User: The target is a MarR family winged helix-turn-helix transcriptional regulator from Actinomycetes. Its site combines aromatic and aliphatic side chains with serines and charged residues. How can a 92-residue minibinder cover the greasy parts while satisfying the polar ones?

Target: MTNAQEQAWGAVYRFTAMTNARLDGALRAESGMSLAEHELLATLDAHGGTARMGELARAMMFSKSGTTRLVAKLEEQNGWVARTLRPSDRRATWAELTPLGRKALATSRPVYRAAVAAVFGGHLPDTGLTRMAGDLEHVIAANGWSADPGTCPDSFAAPGS

Starting binder: SEIKEKLKGNKFEIEIELDDEEDAKEVLSFARWHVSNLQKIFPKLKFKVEVKKKKDDGGEISYEISIKMEADNPSKEFEEAMAMLKYMLLRF

Folding the sequences together gives this model.
Amino acid sequence: MTNAQEQAWGAVYRFTAMTNARLDGALRAESGMSLAEHELLATLDAHGGTARMGELARAMMFSKSGTTRLVAKLEEQNGWVARTLRPSDRRATWAELTPLGRKALATSRPVYRAAVAAVFGGHLPDTGLTRMAGDLEHVIAANGWSADPGTCPDSFAAPGS
Amino acid sequence: SEIKEKLKGNKFEIEIELDDEEDAKEVLSFARWHVSNLQKIFPKLKFKVEVKKKKDDGGEISYEISIKMEADNPSKEFEEAMAMLKYMLLRF
């Protein structure tokens, strides 16, 4: 590991962790949900409102057990998600975004997007942001990780315009 | 893996139970690195990462990793750090 590799890894980790804390705080204060709860609802929406538990876990880069705990909470406490069984799919458990969940997501999505914009806050030019995203995606693709993407769907909901 | 969470007053604890030694080593290494970065973000919070090897009645070996967090007083920082720990552990 070179000094540059160490510095890049440390910066990415700390930036992500600190950004997630900021987003979580904004979402709790302004929409009554955690960052993870927002991301789960947004991921279901990006999958047409329903997904297998395994697909959901992979898309969010969570474990199956972590995803199950979060889905159970949202189902039991909020009614934002419902779990269903589909016997034709070898009895896989599916998660479904409910009408209440869609309403909650409609409230949280603008809060999430505003908080992301505030973190960047004009601190980097658009060319720098595009360069940063391209460099990171290049390394991701080189490691073969793009075949199992675990990125926030809000960031990729509308590629281009 | 099995994860248990315990909140009592100003103390928060996560326990992660694993049956594979190599998985336990990877989780422990990540937990220590994550906690070291959280300690920099929250210098007034107290963090501790422990590992314990366990053996059940049938002789099967498991590993318990504990992440402990404590604050001197109720605080927004304690709630934020707890949320970050819960979020990051969804990856396990």

Expert: Initially, binder helix 1 lies against target Trp9 and Tyr13, while helix 2 stretches from target Ala17 to Ser63. All structures and binding changes here are computed, not measured. Each step modifies the running best, and its replacements carry forward only if predicted binding improves.

User: What do His34 to Ile, Met84 to Ile and Tyr87 to Phe in the binder do?

Expert: Predicted binding becomes weaker. His34 and Tyr87 hydrogen-bond to target Tyr13 and Glu39, respectively, and Met84 rests on target Ala17 and Ala21. The new side chains cannot form those bonds, a possible cause, though the variant has no reliable pose.

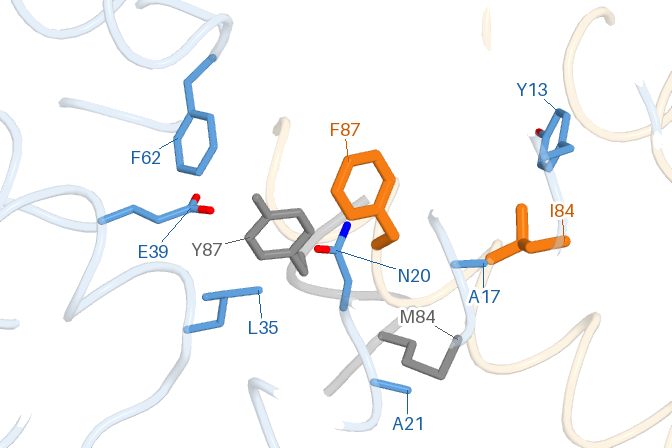
Tyr87 to Phe and Met84 to Ile, with old side chains gray, new ones orange, and target residues, including Ala17 and Glu39, blue. In every panel, a dashed line is a polar contact in that particular model; the text follows the consensus of the predictions, so the two can differ.

User: What would you expect from Trp33 to Val and Arg91 to Ile?

Expert: Probably no change in predicted binding. Val33 gives up packing against target Trp9 and Tyr13, while Ile91 gains backbone hydrogen bonds to target Ser63, perhaps compensating.

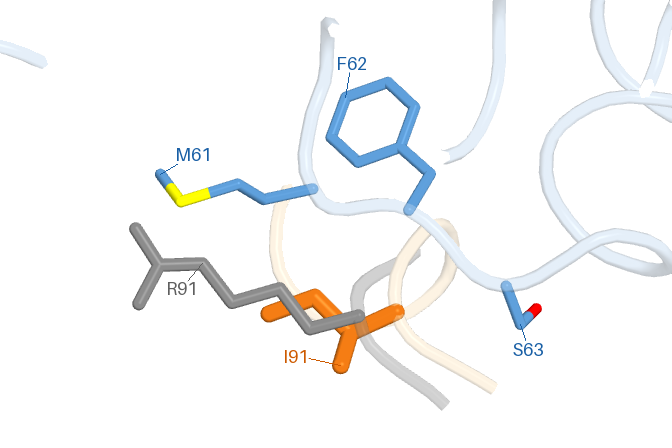
Arg91 to Ile beside target Met61, Phe62 and Ser63.

User: With Glu5 to Met, His34 to Asp and Phe92 to Leu, does it bind more tightly?

Expert: Yes, the prediction is tighter, and all three carry forward. Asp34 keeps the hydrogen bond to target Tyr13, Leu92's backbone adds one to target Arg69, and position 5 has no lasting contact. The pose shifts: binder Ser1 bonds to target Arg69 and binder Glu26 to the backbone of target Lys64. These bonds may outweigh the packing that binder Tyr87 loses.

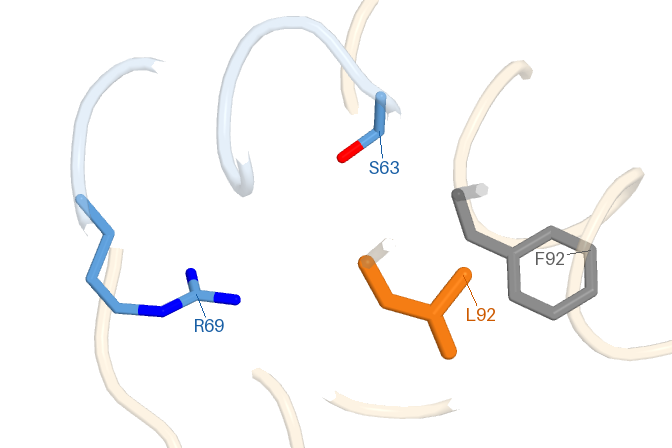
Phe92 to Leu beside target Ser63 and Arg69.

User: What is the expected effect of Glu26 to Gln, Phe30 to Ile and Tyr87 to His?

Expert: They are expected to diminish binding. Glu26 and Phe30 together cover target Met61 through Lys64, and Tyr87 bonds to target Glu39. The variant's placement is uncertain, so the cause stays open.

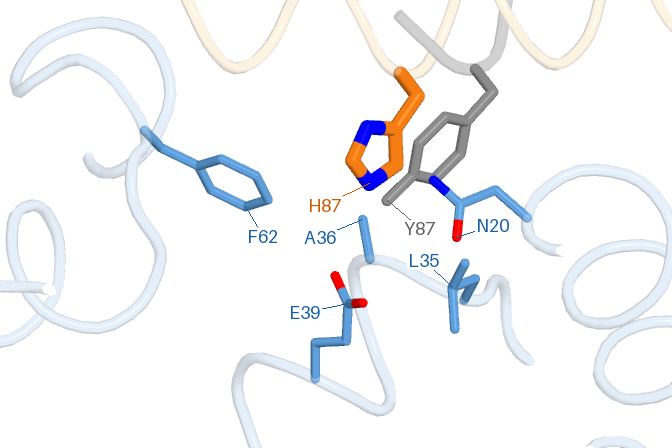
Tyr87 to His near target Asn20, Leu35 and Glu39.

User: Is the binder worse after Ile41 to Met and Lys52 to Glu?

Expert: No, it is predicted to bind about the same. Methionine meets target Tyr13 and Arg14 as isoleucine does, and position 52, on strand 3, has no steady target partner.

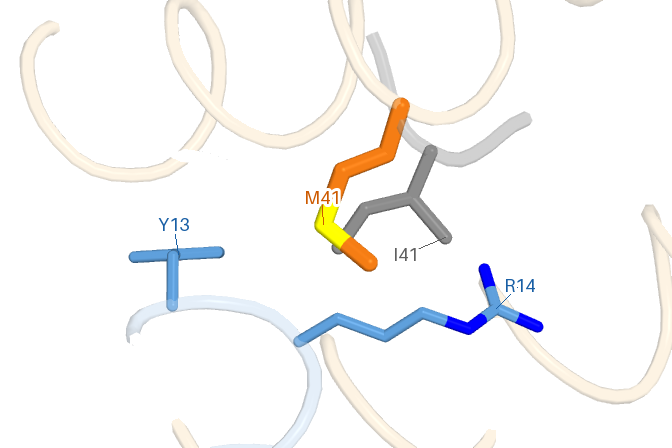
Ile41 to Met beside target Tyr13 and Arg14.

User: What follows from Ser1 to Ala, Asn37 to Ile and Leu89 to Glu?

Expert: Modelled binding becomes weaker. No dependable pose emerges, but losing the side chains that hydrogen-bond to target Arg69 and Trp9, Ser1 and Asn37, plausibly contributes. Leu89 only grazes that arginine.

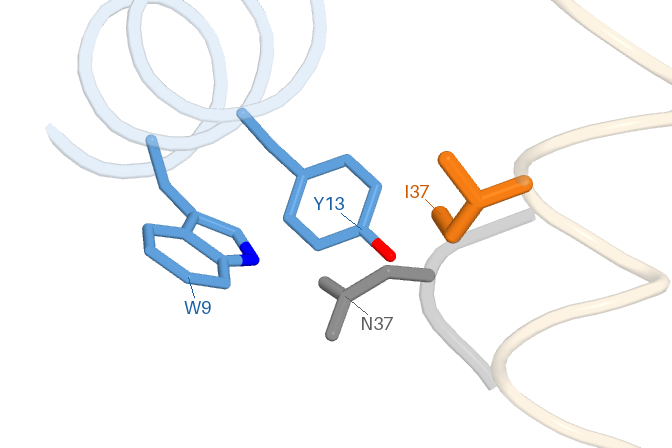
Asn37 to Ile beside target Trp9 and Tyr13.

User: What should Asp34 to Val and Tyr87 to Asn do?

Expert: Probably weaken binding, according to the prediction. Valine cannot keep aspartate's hydrogen bond to target Tyr13, and asparagine may fall short of target Glu39. The new contacts are unresolved.

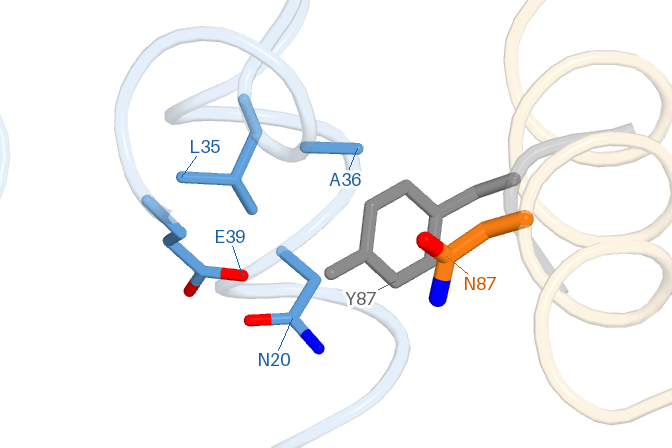
Tyr87 to Asn near target Leu35 and Glu39.

User: Does a variant with Ser1 to Ala, Phe30 to Tyr, Met88 to Arg and Arg91 to Asn bind more tightly?

Expert: No, far less tightly, as modelled. Met88 lies against target Tyr13, where a charge may be costly. However, the other replaced residues contact target Arg69, Phe62 and Ser63, and without a trustworthy pose none can be singled out.

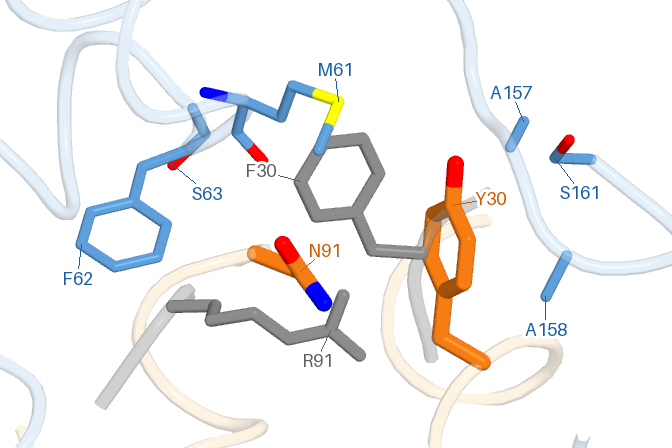
Arg91 to Asn and Phe30 to Tyr near target Met61, Phe62 and Ser63.

User: What effect is expected from Glu13 to Thr, Trp33 to Phe and Leu90 to Val?

Expert: Essentially none is expected. Phe33 keeps target Trp9 but loses target Tyr13, while Val90 keeps target Ala36 and adds target Phe62. Binder position 13 makes no stable contact.

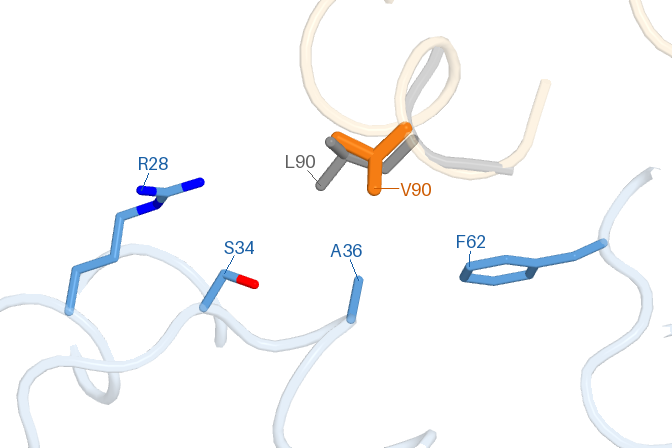
Leu90 to Val near target Ala36 and Phe62.

User: Is the binder worse after Asp34 to Thr and Leu92 to Phe?

Expert: Yes, it is predicted to bind worse. These positions lose their hydrogen bonds to target Tyr13 and Arg69. The pose shifts, and binder Glu26 leaves target Ser63 and Lys64. Extra packing by helix 2 apparently fails to compensate.

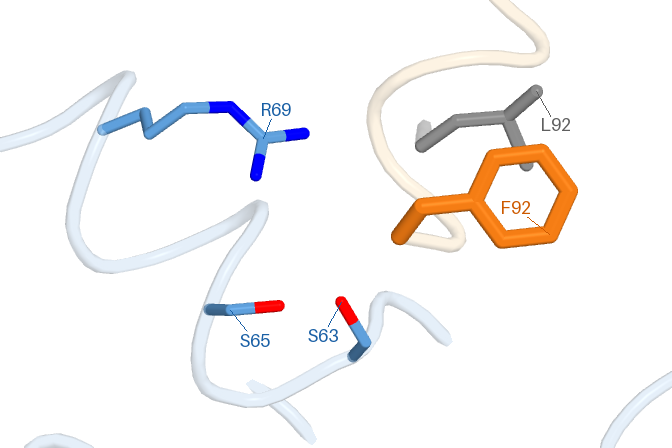
Leu92 to Phe beside target Ser63, Ser65 and Arg69.

User: What consequence do Glu26 to Asp and Leu92 to Ala have?

Expert: Computed binding becomes weaker. The shorter aspartate may miss target Lys64. Leu92 bonds through its backbone, which alanine retains, so any cost there could be indirect. The variant cannot be placed reliably.

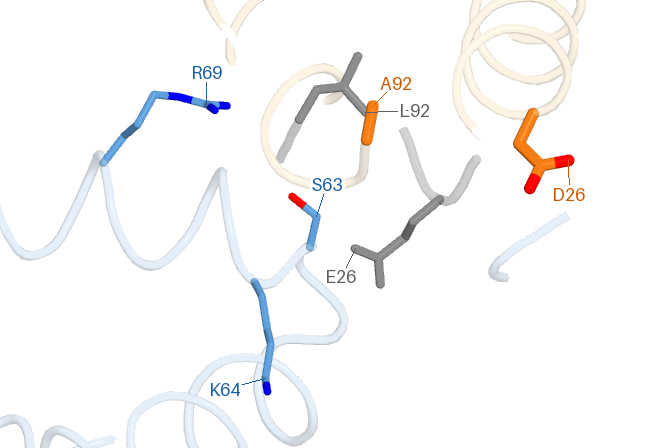
Leu92 to Ala and Glu26 to Asp near target Ser63, Lys64 and Arg69.

User: What would you expect from Ile3 to Leu and Leu89 to Phe?

Expert: Stronger binding is predicted, and both are kept. As before, position 3 rests against target Arg69 and position 89 just brushes it. Binder Tyr87 gains target Ala36 while binder Phe30 loses target Phe62, so the contacts offer no clear explanation.

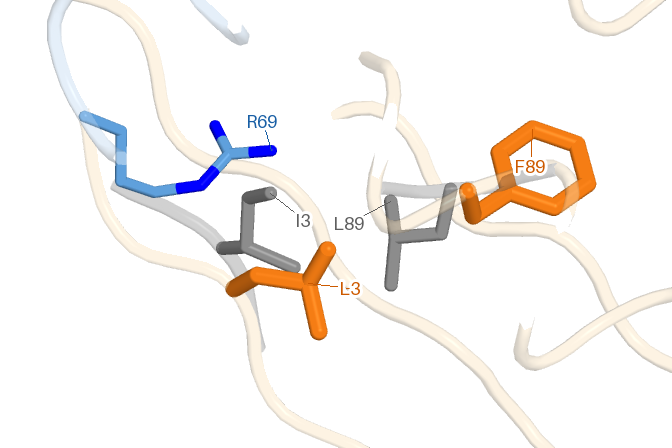
Ile3 to Leu and Leu89 to Phe beside target Arg69.

User: Do Phe30 to Met and Tyr87 to Val make binding tighter than in the running best?

Expert: Yes, tighter in the prediction, so both stay. Met30 maintains contact with target Ser63. Val87 sits against target Asn20 and Asp24 and relinquishes target Glu39, which forms a salt bridge with binder Arg91. The smaller side chain may make room for that pairing.

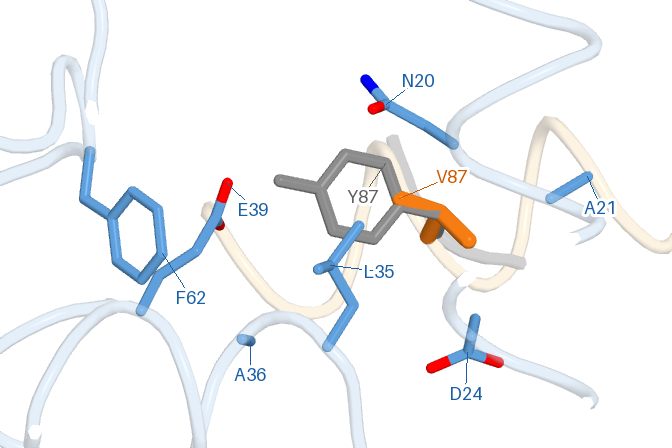
Tyr87 to Val near target Asn20, Asp24 and Glu39.

User: What is the expected effect of Asp23 to Thr and Met84 to Pro?

Expert: They are expected to diminish binding greatly. Asp23 hardly reaches the target, whereas Met84 covers target Ala17 and Met18. Proline lacks a backbone amide hydrogen and may disrupt helix 2, though no firm pose confirms this.

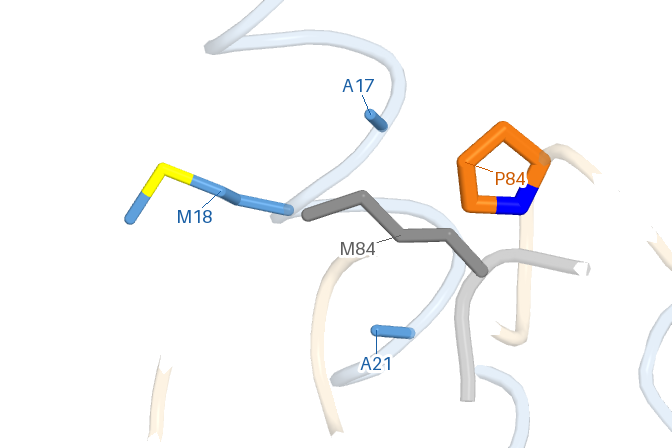
Met84 to Pro near target Ala17, Met18 and Ala21.

User: Is the binder worse after Asp23 to Val and Met88 to Arg?

Expert: Yes, predicted binding is far worse. The new contacts are uncertain, but both steps containing Arg88 fare very badly, suggesting that the spot beside target Tyr13 prefers uncharged methionine.

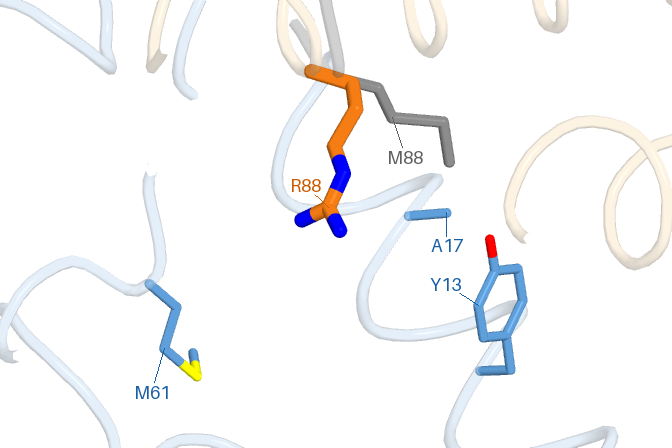
Met88 to Arg, laid onto the earlier design's pose, near target Tyr13, Ala17 and Met61.

User: What follows from Ser1 to Thr, Asn37 to Lys, Val87 to Trp and Arg91 to Tyr?

Expert: Modelled binding becomes much weaker. Tyrosine cannot keep the salt bridge to target Glu39, tryptophan may crowd target Asn20, and lysine brings charge toward target Tyr13. With no settled pose, these remain possibilities.

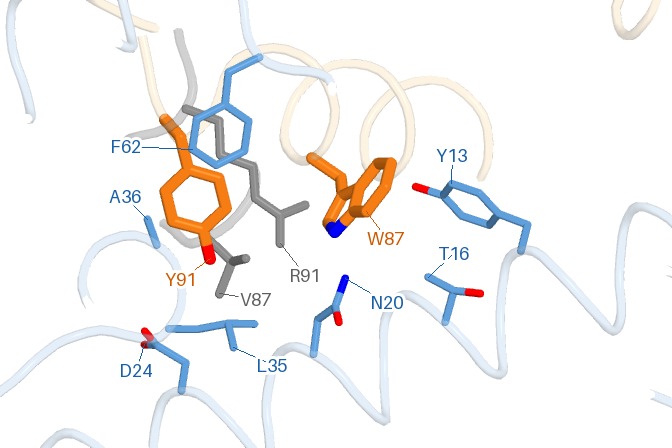
Arg91 to Tyr and Val87 to Trp near target Asn20, Asp24 and Phe62.

User: What should Ile41 to Met, Met82 to Lys, Met84 to Val and Leu90 to Val do?

Expert: Probably strengthen binding, by the prediction, and all four carry forward. Met41 extends its packing to target Ala17 and Met18, while Val84 keeps only the alanine. Val90's backbone bonds to target Arg69, and Lys82 has no steady contact. Met41 and Val90 each appear in an earlier neutral step, so context may matter: perhaps the smaller Val84 makes space for Met41.

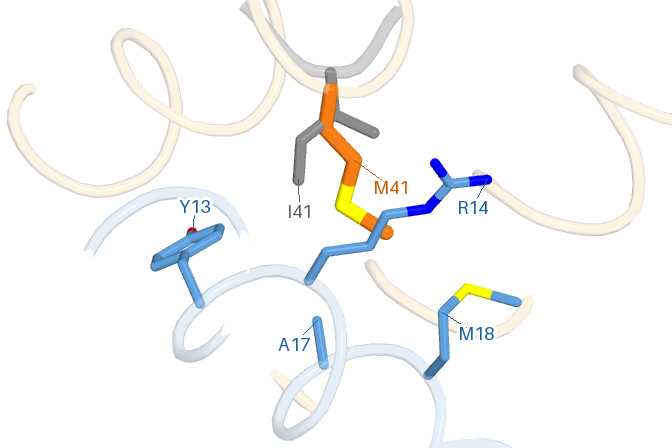
Ile41 to Met beside target Tyr13, Arg14, Ala17 and Met18.

User: Which design is best overall, and what does this target want?

Expert: The running best, predicted to bind far better than the start, is: SELKMKLKGNKFEIEIELDDEEDAKEVLSMARWDVSNLQKMFPKLKFKVEVKKKKDDGGEISYEISIKMEADNPSKEFEEAKAVLKVMFVRL

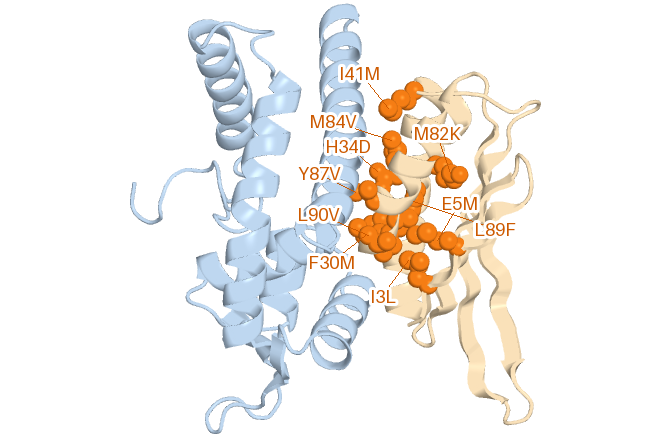
The whole final complex, with the target pale blue, the binder pale orange and side chains that differ from the start as orange spheres.

Replacements always come in groups, so individual preferences are inferred. Along the target helix from Trp9 to Asp24, the predictions favor nonpolar packing from binder Met41, Val84, Val87 and Met88, with hydrogen bonds from binder Asp34 and Asn37. Binder position 33 seems tolerant of smaller side chains.

Around target Ser63 to Arg69, they favor hydrogen bonds from binder Ser1, Glu26 and the backbone of positions 90 to 92, with leucine at 92 and packing from binder Leu3, Met30 and Arg91. The salt bridge to target Glu39 is not among the final contacts, so it may be dispensable.

The predictions disfavor binder variants with arginine at 88, proline at 84, nonpolar side chains at 34 or 37, or bulky aromatics at both 87 and 91.